The starting design was a 119-residue nanobody directed at a DUF3906 family protein from Bacillales. All structures and outcomes here were computed, and experiments might show different effects on binding.

Target sequence: MEFKIFGVGEDYTTYVVSQTKEEALELCNSLVREEDQTPIEEVSEVSFESSGRFETESGYQEMTFGEFLGKDFVYENPTIICWNE

Starting nanobody: QVQLQESGGGLVQAGGSLRLSCAASGTTLSPIYEGWYRQAPGKQREWVAGIFVTGFTNYADFVKGRFTISRDNAKNTVFLQMNSLKPEDTAVYYCNRRYPKTRREDSPWGKGTQVTVSS

A model of the two together, with the target as the first chain:
Amino acid sequence: MEFKIFGVGEDYTTYVVSQTKEEALELCNSLVREEDQTPIEEVSEVSFESSGRFETESGYQEMTFGEFLGKDFVYENPTIICWNE
Amino acid sequence: QVQLQESGGGLVQAGGSLRLSCAASGTTLSPIYEGWYRQAPGKQREWVAGIFVTGFTNYADFVKGRFTISRDNAKNTVFLQMNSLKPEDTAVYYCNRRYPKTRREDSPWGKGTQVTVSS
Repeated sequence: MEFKIFGVGEDYTTYVVSQTKEEALELCNSLVREEDQTPIEEVSEVSFESSGRFETESGYQEMTFGEFLGKDFVYENPTIICWNE
Repeated sequence: QVQLQESGGGLVQAGGSLRLSCAASGTTLSPIYEGWYRQAPGKQREWVAGIFVTGFTNYADFVKGRFTISRDNAKNTVFLQMNSLKPEDTAVYYCNRRYPKTRREDSPWGKGTQVTVSS
């Protein structure tokens, strides 16, 4: 099952693993009020080599999305994995 | 303003179990992430477990296999089931939530609940 990473939003970006940008957008917009919804134009695909910040036992640290997901990650549904401020 | 209340802590013997709860009030919005953290006296607060709004979970290695995070959306409550407790798990346990389009440093924290594991 092929999946990608999408960044949703430009000022406060939420990162989603999904198959399409439309799926990522629908997920993120379901969590906010109408006035806070993100237009499709603010959704972009990002590389697994791009970085986010994640909670780790060593603190809140920068990692690539590929590192965070790991080799054993199994895609099942659109999933929020990270956000940026 | 969001307020978080942890509960379920206490004194337990090594090998025992506790179930922590974190209830939120002051908002109808769902968080995108909820985390459990702990802090022993004189140490820095450390991340223990997290759950994303979509149900994806992850755990610090020192609790993996022993602790389980879960969420009851209807009650706006997150839980931490702690099994096979060890004296080194002794700490004040805190919950924290991230909401869409907010900064991490502005995220609300609870007041904490004490967990004490005796040998």

Residues are numbered sequentially along each chain, not by an antibody scheme. Mutations always refer to the nanobody.

The nanobody sat against the target with all three CDRs and part of its framework. CDR1 residues I32 and Y33 lay against target W83, while CDR2 covered a largely hydrophobic surface that included target L27, L31, F68 and the strand from T79 to W83. CDR3 reached the target's more polar loop residues Y12, D36, T38 and E85. In the framework, Y37 hydrogen-bonded to target E55, with W47 and residues 60 to 62 meeting the stretch from target E55 to E57.

## Step 1: R103N and R104V

Together, R103N and R104V in CDR3 gave a poorer predicted binder than the start. R103 had rested against target Y12 and E85, whereas asparagine found no lasting partner. R104 had formed a salt bridge with target E55, touched Y60 and hydrogen-bonded through its backbone to E85; valine only grazed target Y12. Removing positive charge beside glutamates was plausibly costly, though the blame could not be divided between the mutations.

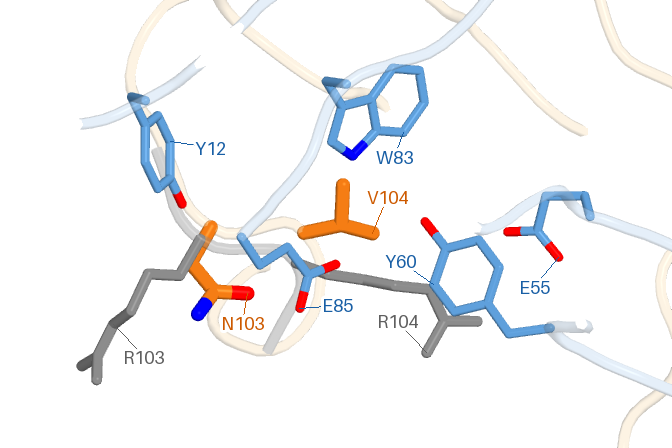
R103N and R104V near target Y12, E55, Y60 and E85, with old side chains in gray, new ones in orange and target residues in blue. Each close-up shows one of several predicted models, with close polar atoms joined by dashes; the text follows the consensus of the predictions, so the two can differ.

## Step 2: K101E

With K101E in CDR3, the design ranked far worse. Lysine had lain against target Y12 and D36, hydrogen-bonding to the D36 backbone and to T38. The variant could not be placed reliably on the target. Glutamate cannot donate those bonds, and would probably be repelled by the aspartate.

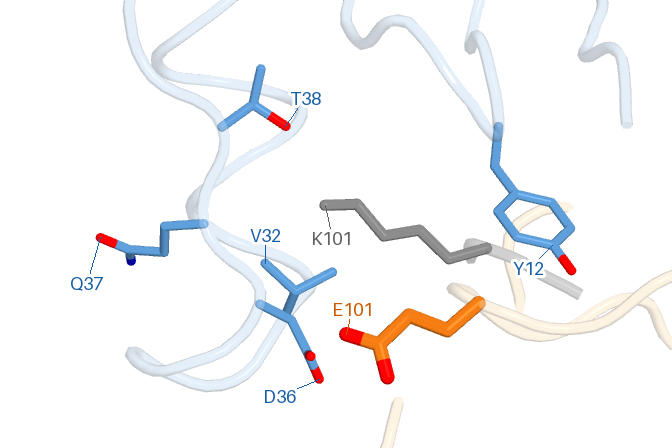
K101E, laid onto the earlier pose, near target Y12, D36 and T38.

## Step 3: F52I

The CDR2 mutation F52I made binding much less likely, by the model. The phenyl ring had touched target F68, I80, I81 and W83, and with isoleucine no dependable binding mode emerged. Both residues are hydrophobic, so the ring's size and flat shape probably mattered.

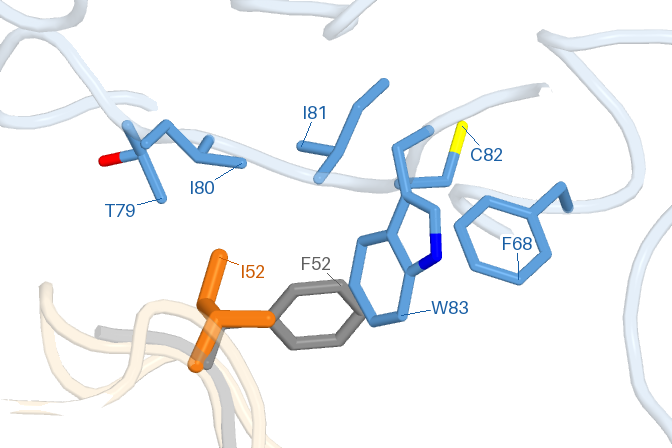
F52I beside target F68, I80, I81 and W83.

## Step 4: T54M and R98H

T54M in CDR2, combined with R98H in CDR3, scored above the start. Methionine kept threonine's neighbours, target L27 and T79, while offering them more nonpolar surface. Histidine stayed against target W83, as arginine had, and added a hydrogen bond to it. Nearby, nanobody Y33 gained a hydrogen bond to target E55, and F52 traded target F68 for C82. Either mutation could have supplied the gain, and both entered the parent sequence, the design on which subsequent steps were built.

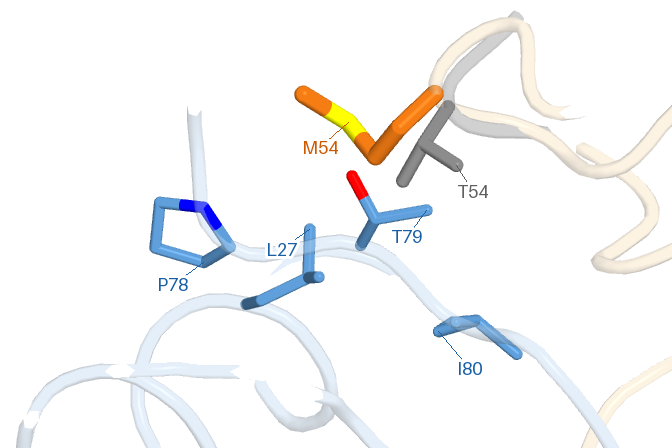
T54M near target L27 and T79.

## Step 5: F52L and K101H

Pairing F52L with K101H produced a far poorer predicted binder than the parent sequence. F52 had covered target I80 through W83, and K101 had bonded to target D36 and T38. The model found no convincing arrangement for the variant. Losing the ring, shortening the lysine's reach, or both could have been responsible.

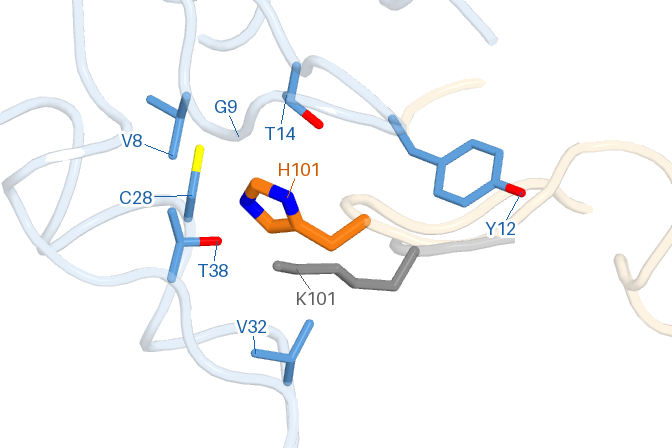
K101H near target Y12, T14, V32 and T38.

## Step 6: K101R

K101R was expected to reduce affinity sharply. Arginine still touched target D36, but lysine's hydrogen bonds to the D36 backbone and T38 were gone. Positive charge alone was therefore not enough: the site seemed to suit a compact ammonium tip better than a broad guanidinium group.

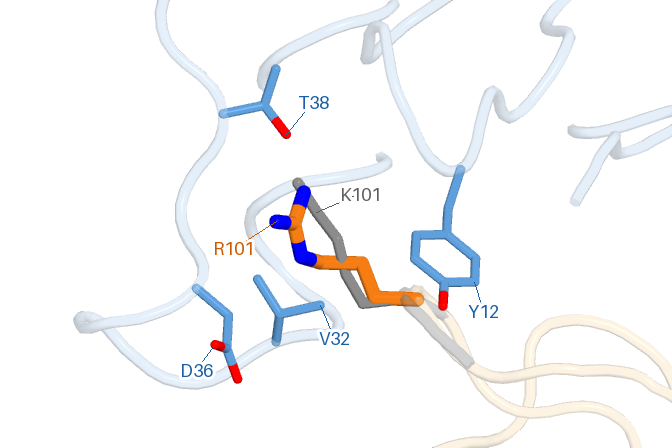
K101R with target Y12, V32, D36 and T38.

## Step 7: Y33N

In CDR1, Y33N scored far below the parent sequence. Tyrosine had leaned on target W83 while hydrogen-bonding to E55, and its replacement left the binding mode uncertain. Asparagine can also form hydrogen bonds, but probably lacked the length and aromatic surface to span these partners.

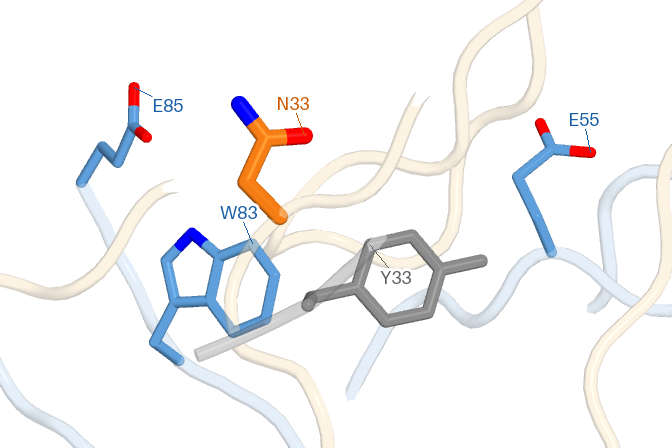
Y33N near target E55, W83 and E85.

## Step 8: P100E

P100E in CDR3 was expected to enhance affinity. Proline had touched target L31 and V32; glutamate kept V32 and reached the strand residue T14, with which it formed a hydrogen bond. Nanobody H98 and the backbone of K101 both gained hydrogen bonds to target Y12, and L29 met target V32. Meanwhile, Y33 lost its bond to target E55, and F52 left target C82 and W83.

The new polar anchor, perhaps helped by freeing the backbone from proline's ring, apparently outweighed these losses. P100E joined the parent sequence.

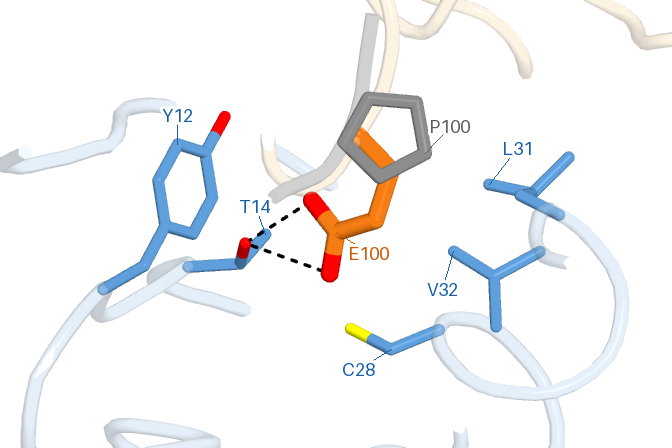
P100E among target Y12, T14, L31 and V32.

## Step 9: H98M

The H98M variant ranked worse than the updated parent sequence. Methionine remained against target W83 but could not reproduce histidine's hydrogen bonds to target Y12 and W83. The backbone bond from nanobody K101 to target Y12 also disappeared. Although F52 regained some contacts, nonpolar bulk seemed a weak substitute for a ring able to form hydrogen bonds.

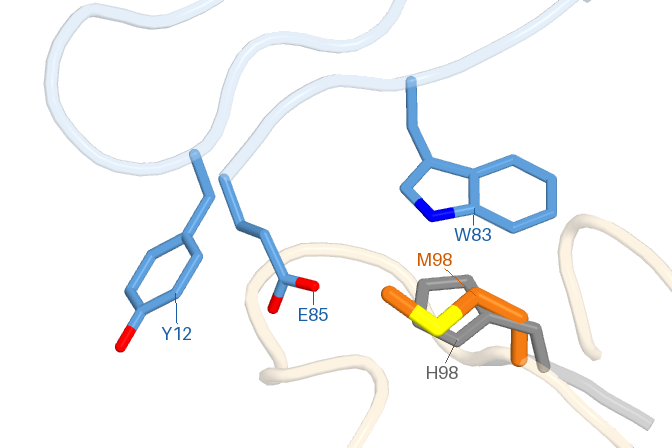
H98M near target Y12, W83 and E85.

## Step 10: R104I

R104I made the nanobody less likely to bind, by the model. In this parent sequence, arginine had hydrogen-bonded to target Y60, touched W83 and formed a salt bridge with E85. Isoleucine kept only contact with target E85 and the backbone hydrogen bond to it. As with valine earlier, a short nonpolar side chain appeared unable to replace arginine's reach and polar tip.

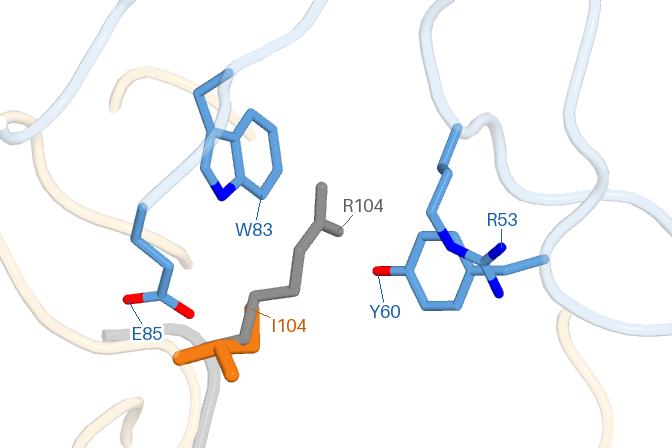
R104I near target Y60, W83 and E85.

## Step 11: S30T

S30T in CDR1 scored about level with the parent sequence. Serine had only brushed target L31, and threonine, with its extra methyl group, made fuller contact. Elsewhere, nanobody Y33 gained contact with target E55, while D61 lost a backbone bond to target E57. These changes brought no net benefit, and serine was retained.

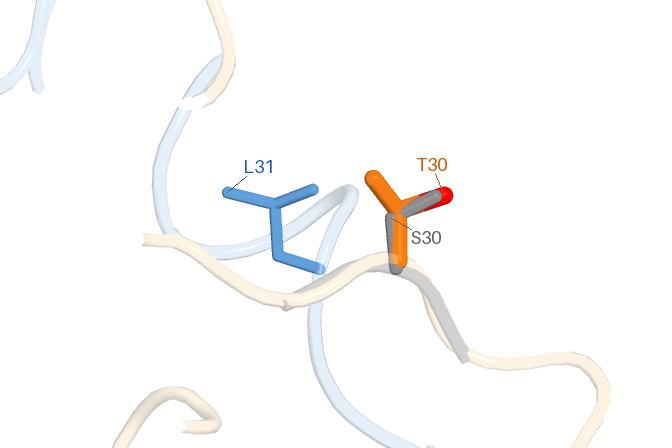
S30T beside target L31.

## Step 12: K101V

Introducing K101V gave a much poorer predicted binder. Lysine had linked target Y12, V32, D36 and T38. Valine lost the hydrogen bonds and instead lay against target T14, L31 and V32 as the nanobody shifted position. Framework Y37 also lost its bond to target E55, suggesting that the lysine helped hold the whole interface in register.

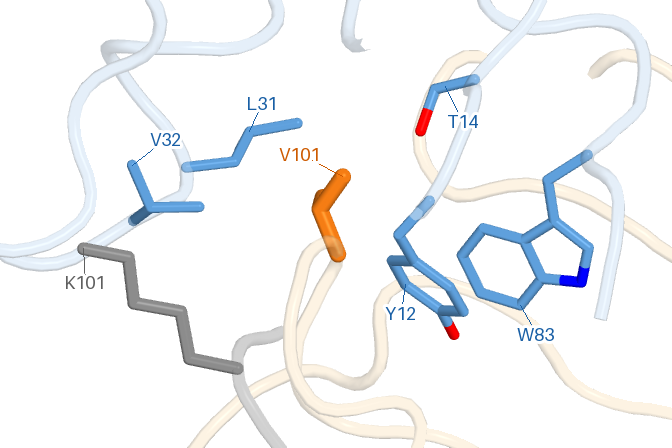
K101V near target Y12, T14, L31 and V32, with the old binder laid onto the new pose.

## Step 13: F52I

Tried on the current parent sequence, F52I again ranked far worse. Isoleucine touched target I80 and I81, just as phenylalanine did, so the local contacts did not explain the drop. Farther away, nanobody R104 lost target W83 and its salt bridge with E85, while Y33 regained its bond to target E55. The ring may have influenced how the rest of the nanobody was seated.

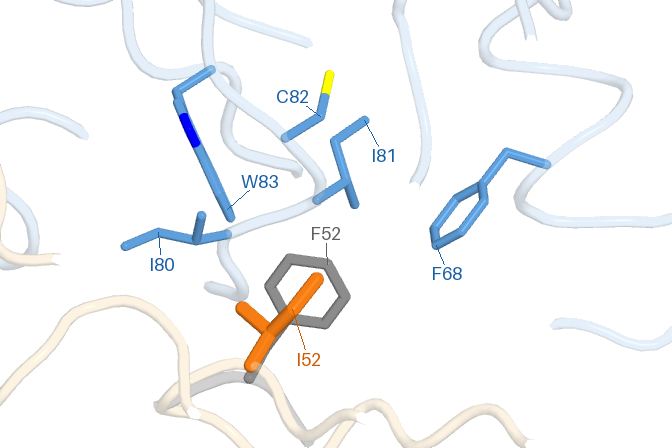
F52I with target F68, I80, I81 and W83.

## Step 14: H98R and K101G

H98R with K101G was far less likely to bind, by the model. The pair removed histidine's link to target Y12 and W83 and the lysine side chain that reached target D36 and T38, and no trustworthy complex was predicted. Arginine had been tolerated at position 98 in the start, making glycine the likelier cause, although neither mutation was tested alone.

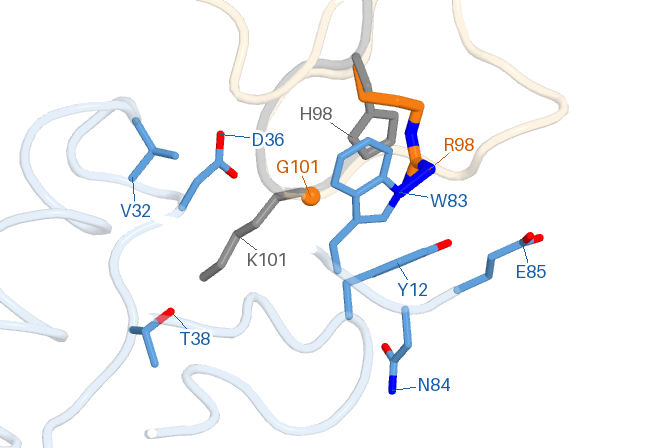
H98R and K101G near target Y12, D36, T38 and W83.

## Step 15: I32L and H98P

The combination of I32L and H98P scored well below the parent sequence, by a large margin. I32 had rested on target I80 and W83, and H98 had bonded to target Y12 and W83. The variant had no well-defined placement. Proline lacks histidine's polar ring and constrains the backbone, but leucine's different branching might also have contributed.

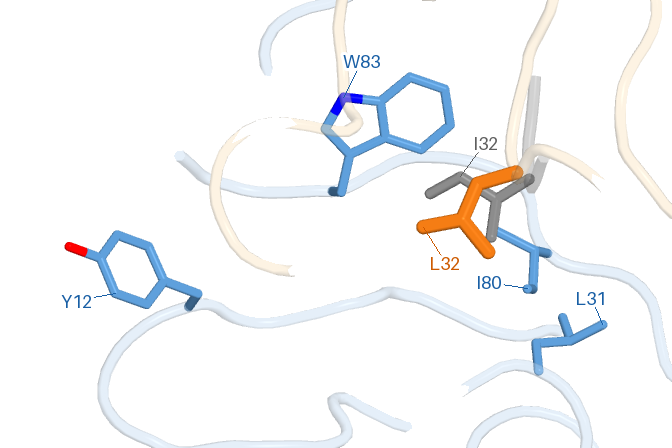
I32L near target L31, I80 and W83.

## Step 16: L29K and E100N

L29K and E100N together were expected to reduce affinity greatly. L29 and E100 had both touched target V32, with the glutamate also bonding to target T14. The model could not settle on a pose for the variant. Lysine brought charge to a nonpolar contact and asparagine may have been too short for the bond, but their effects could not be separated.

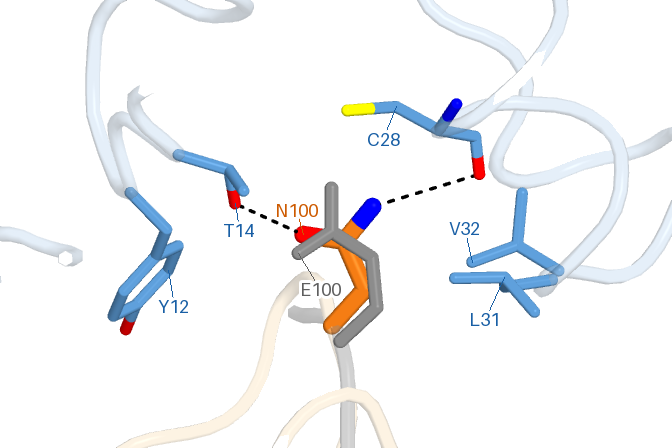
E100N near target T14, L31 and V32.

## Step 17: F56L

F56L in CDR2 yielded a better predicted binder. Phenylalanine had touched target F68, F73 and T79, while leucine kept F68 and T79 and let go of F73. No added contact accounted for the gain, though the smaller side chain may have fitted more comfortably. The mutation was carried into the parent sequence.

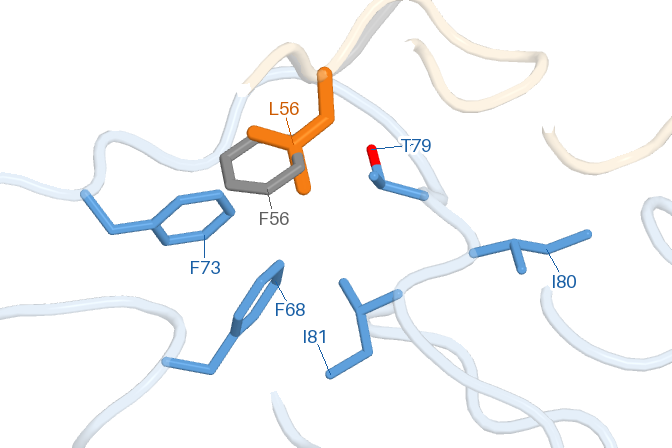
F56L near target F68, F73 and T79.

## Step 18: F52L

On its own, F52L ranked worse than the new parent sequence. Phenylalanine had spanned target F68, I80 and I81, whereas leucine held only I81. Nanobody V53 picked up target I80, apparently without compensating. As with isoleucine, an aliphatic side chain seemed unable to stand in for the ring, and F52 stayed.

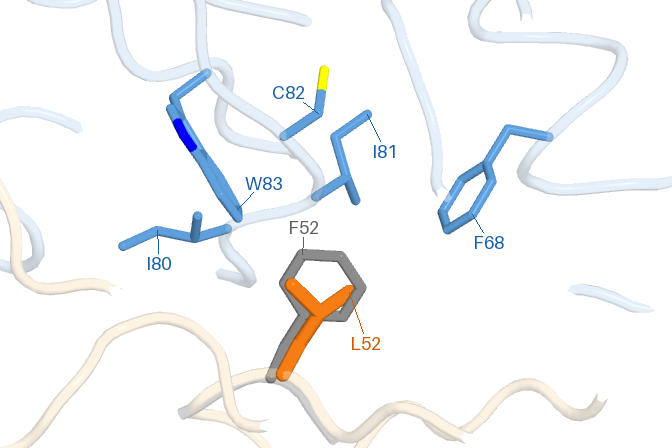
F52L beside target F68, I80, I81 and W83.

## The resulting design

The best design came from step 17 and carried T54M, F56L, R98H and P100E. It ranked far better than the start, and its interface was predicted with confidence.

Final nanobody: QVQLQESGGGLVQAGGSLRLSCAASGTTLSPIYEGWYRQAPGKQREWVAGIFVMGLTNYADFVKGRFTISRDNAKNTVFLQMNSLKPEDTAVYYCNRHYEKTRREDSPWGKGTQVTVSS

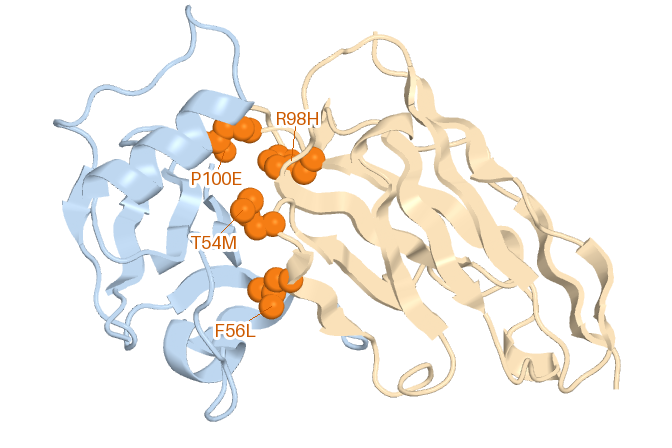
The whole final complex, with the target in pale blue, the nanobody in pale orange and side chains that differ from the start as orange spheres.

## What the target wants from a binder

The predictions favored hydrophobic coverage of the target's I80 to W83 strand and neighbouring helices, with shape chosen position by position. Nanobody position 52 preferred phenylalanine against target F68, I80 and I81, and position 33 preferred tyrosine between target E55 and W83. Position 56 did better with the smaller leucine. Methionine fitted at 54, though its benefit was never separated from that of H98.

In CDR3, the predictions favored precisely placed polar groups: lysine at 101 for target T38 and the D36 backbone, glutamate at 100 for target T14, histidine at 98 for target Y12 and W83, and arginine at 104 near target Y60 and E85. Framework contacts with target E55 to E57 completed the interface but were not varied.

The changes to avoid, by the model, were replacing K101, even with arginine, giving up the rings at 33 or 52, and putting nonpolar side chains at 98 or 104.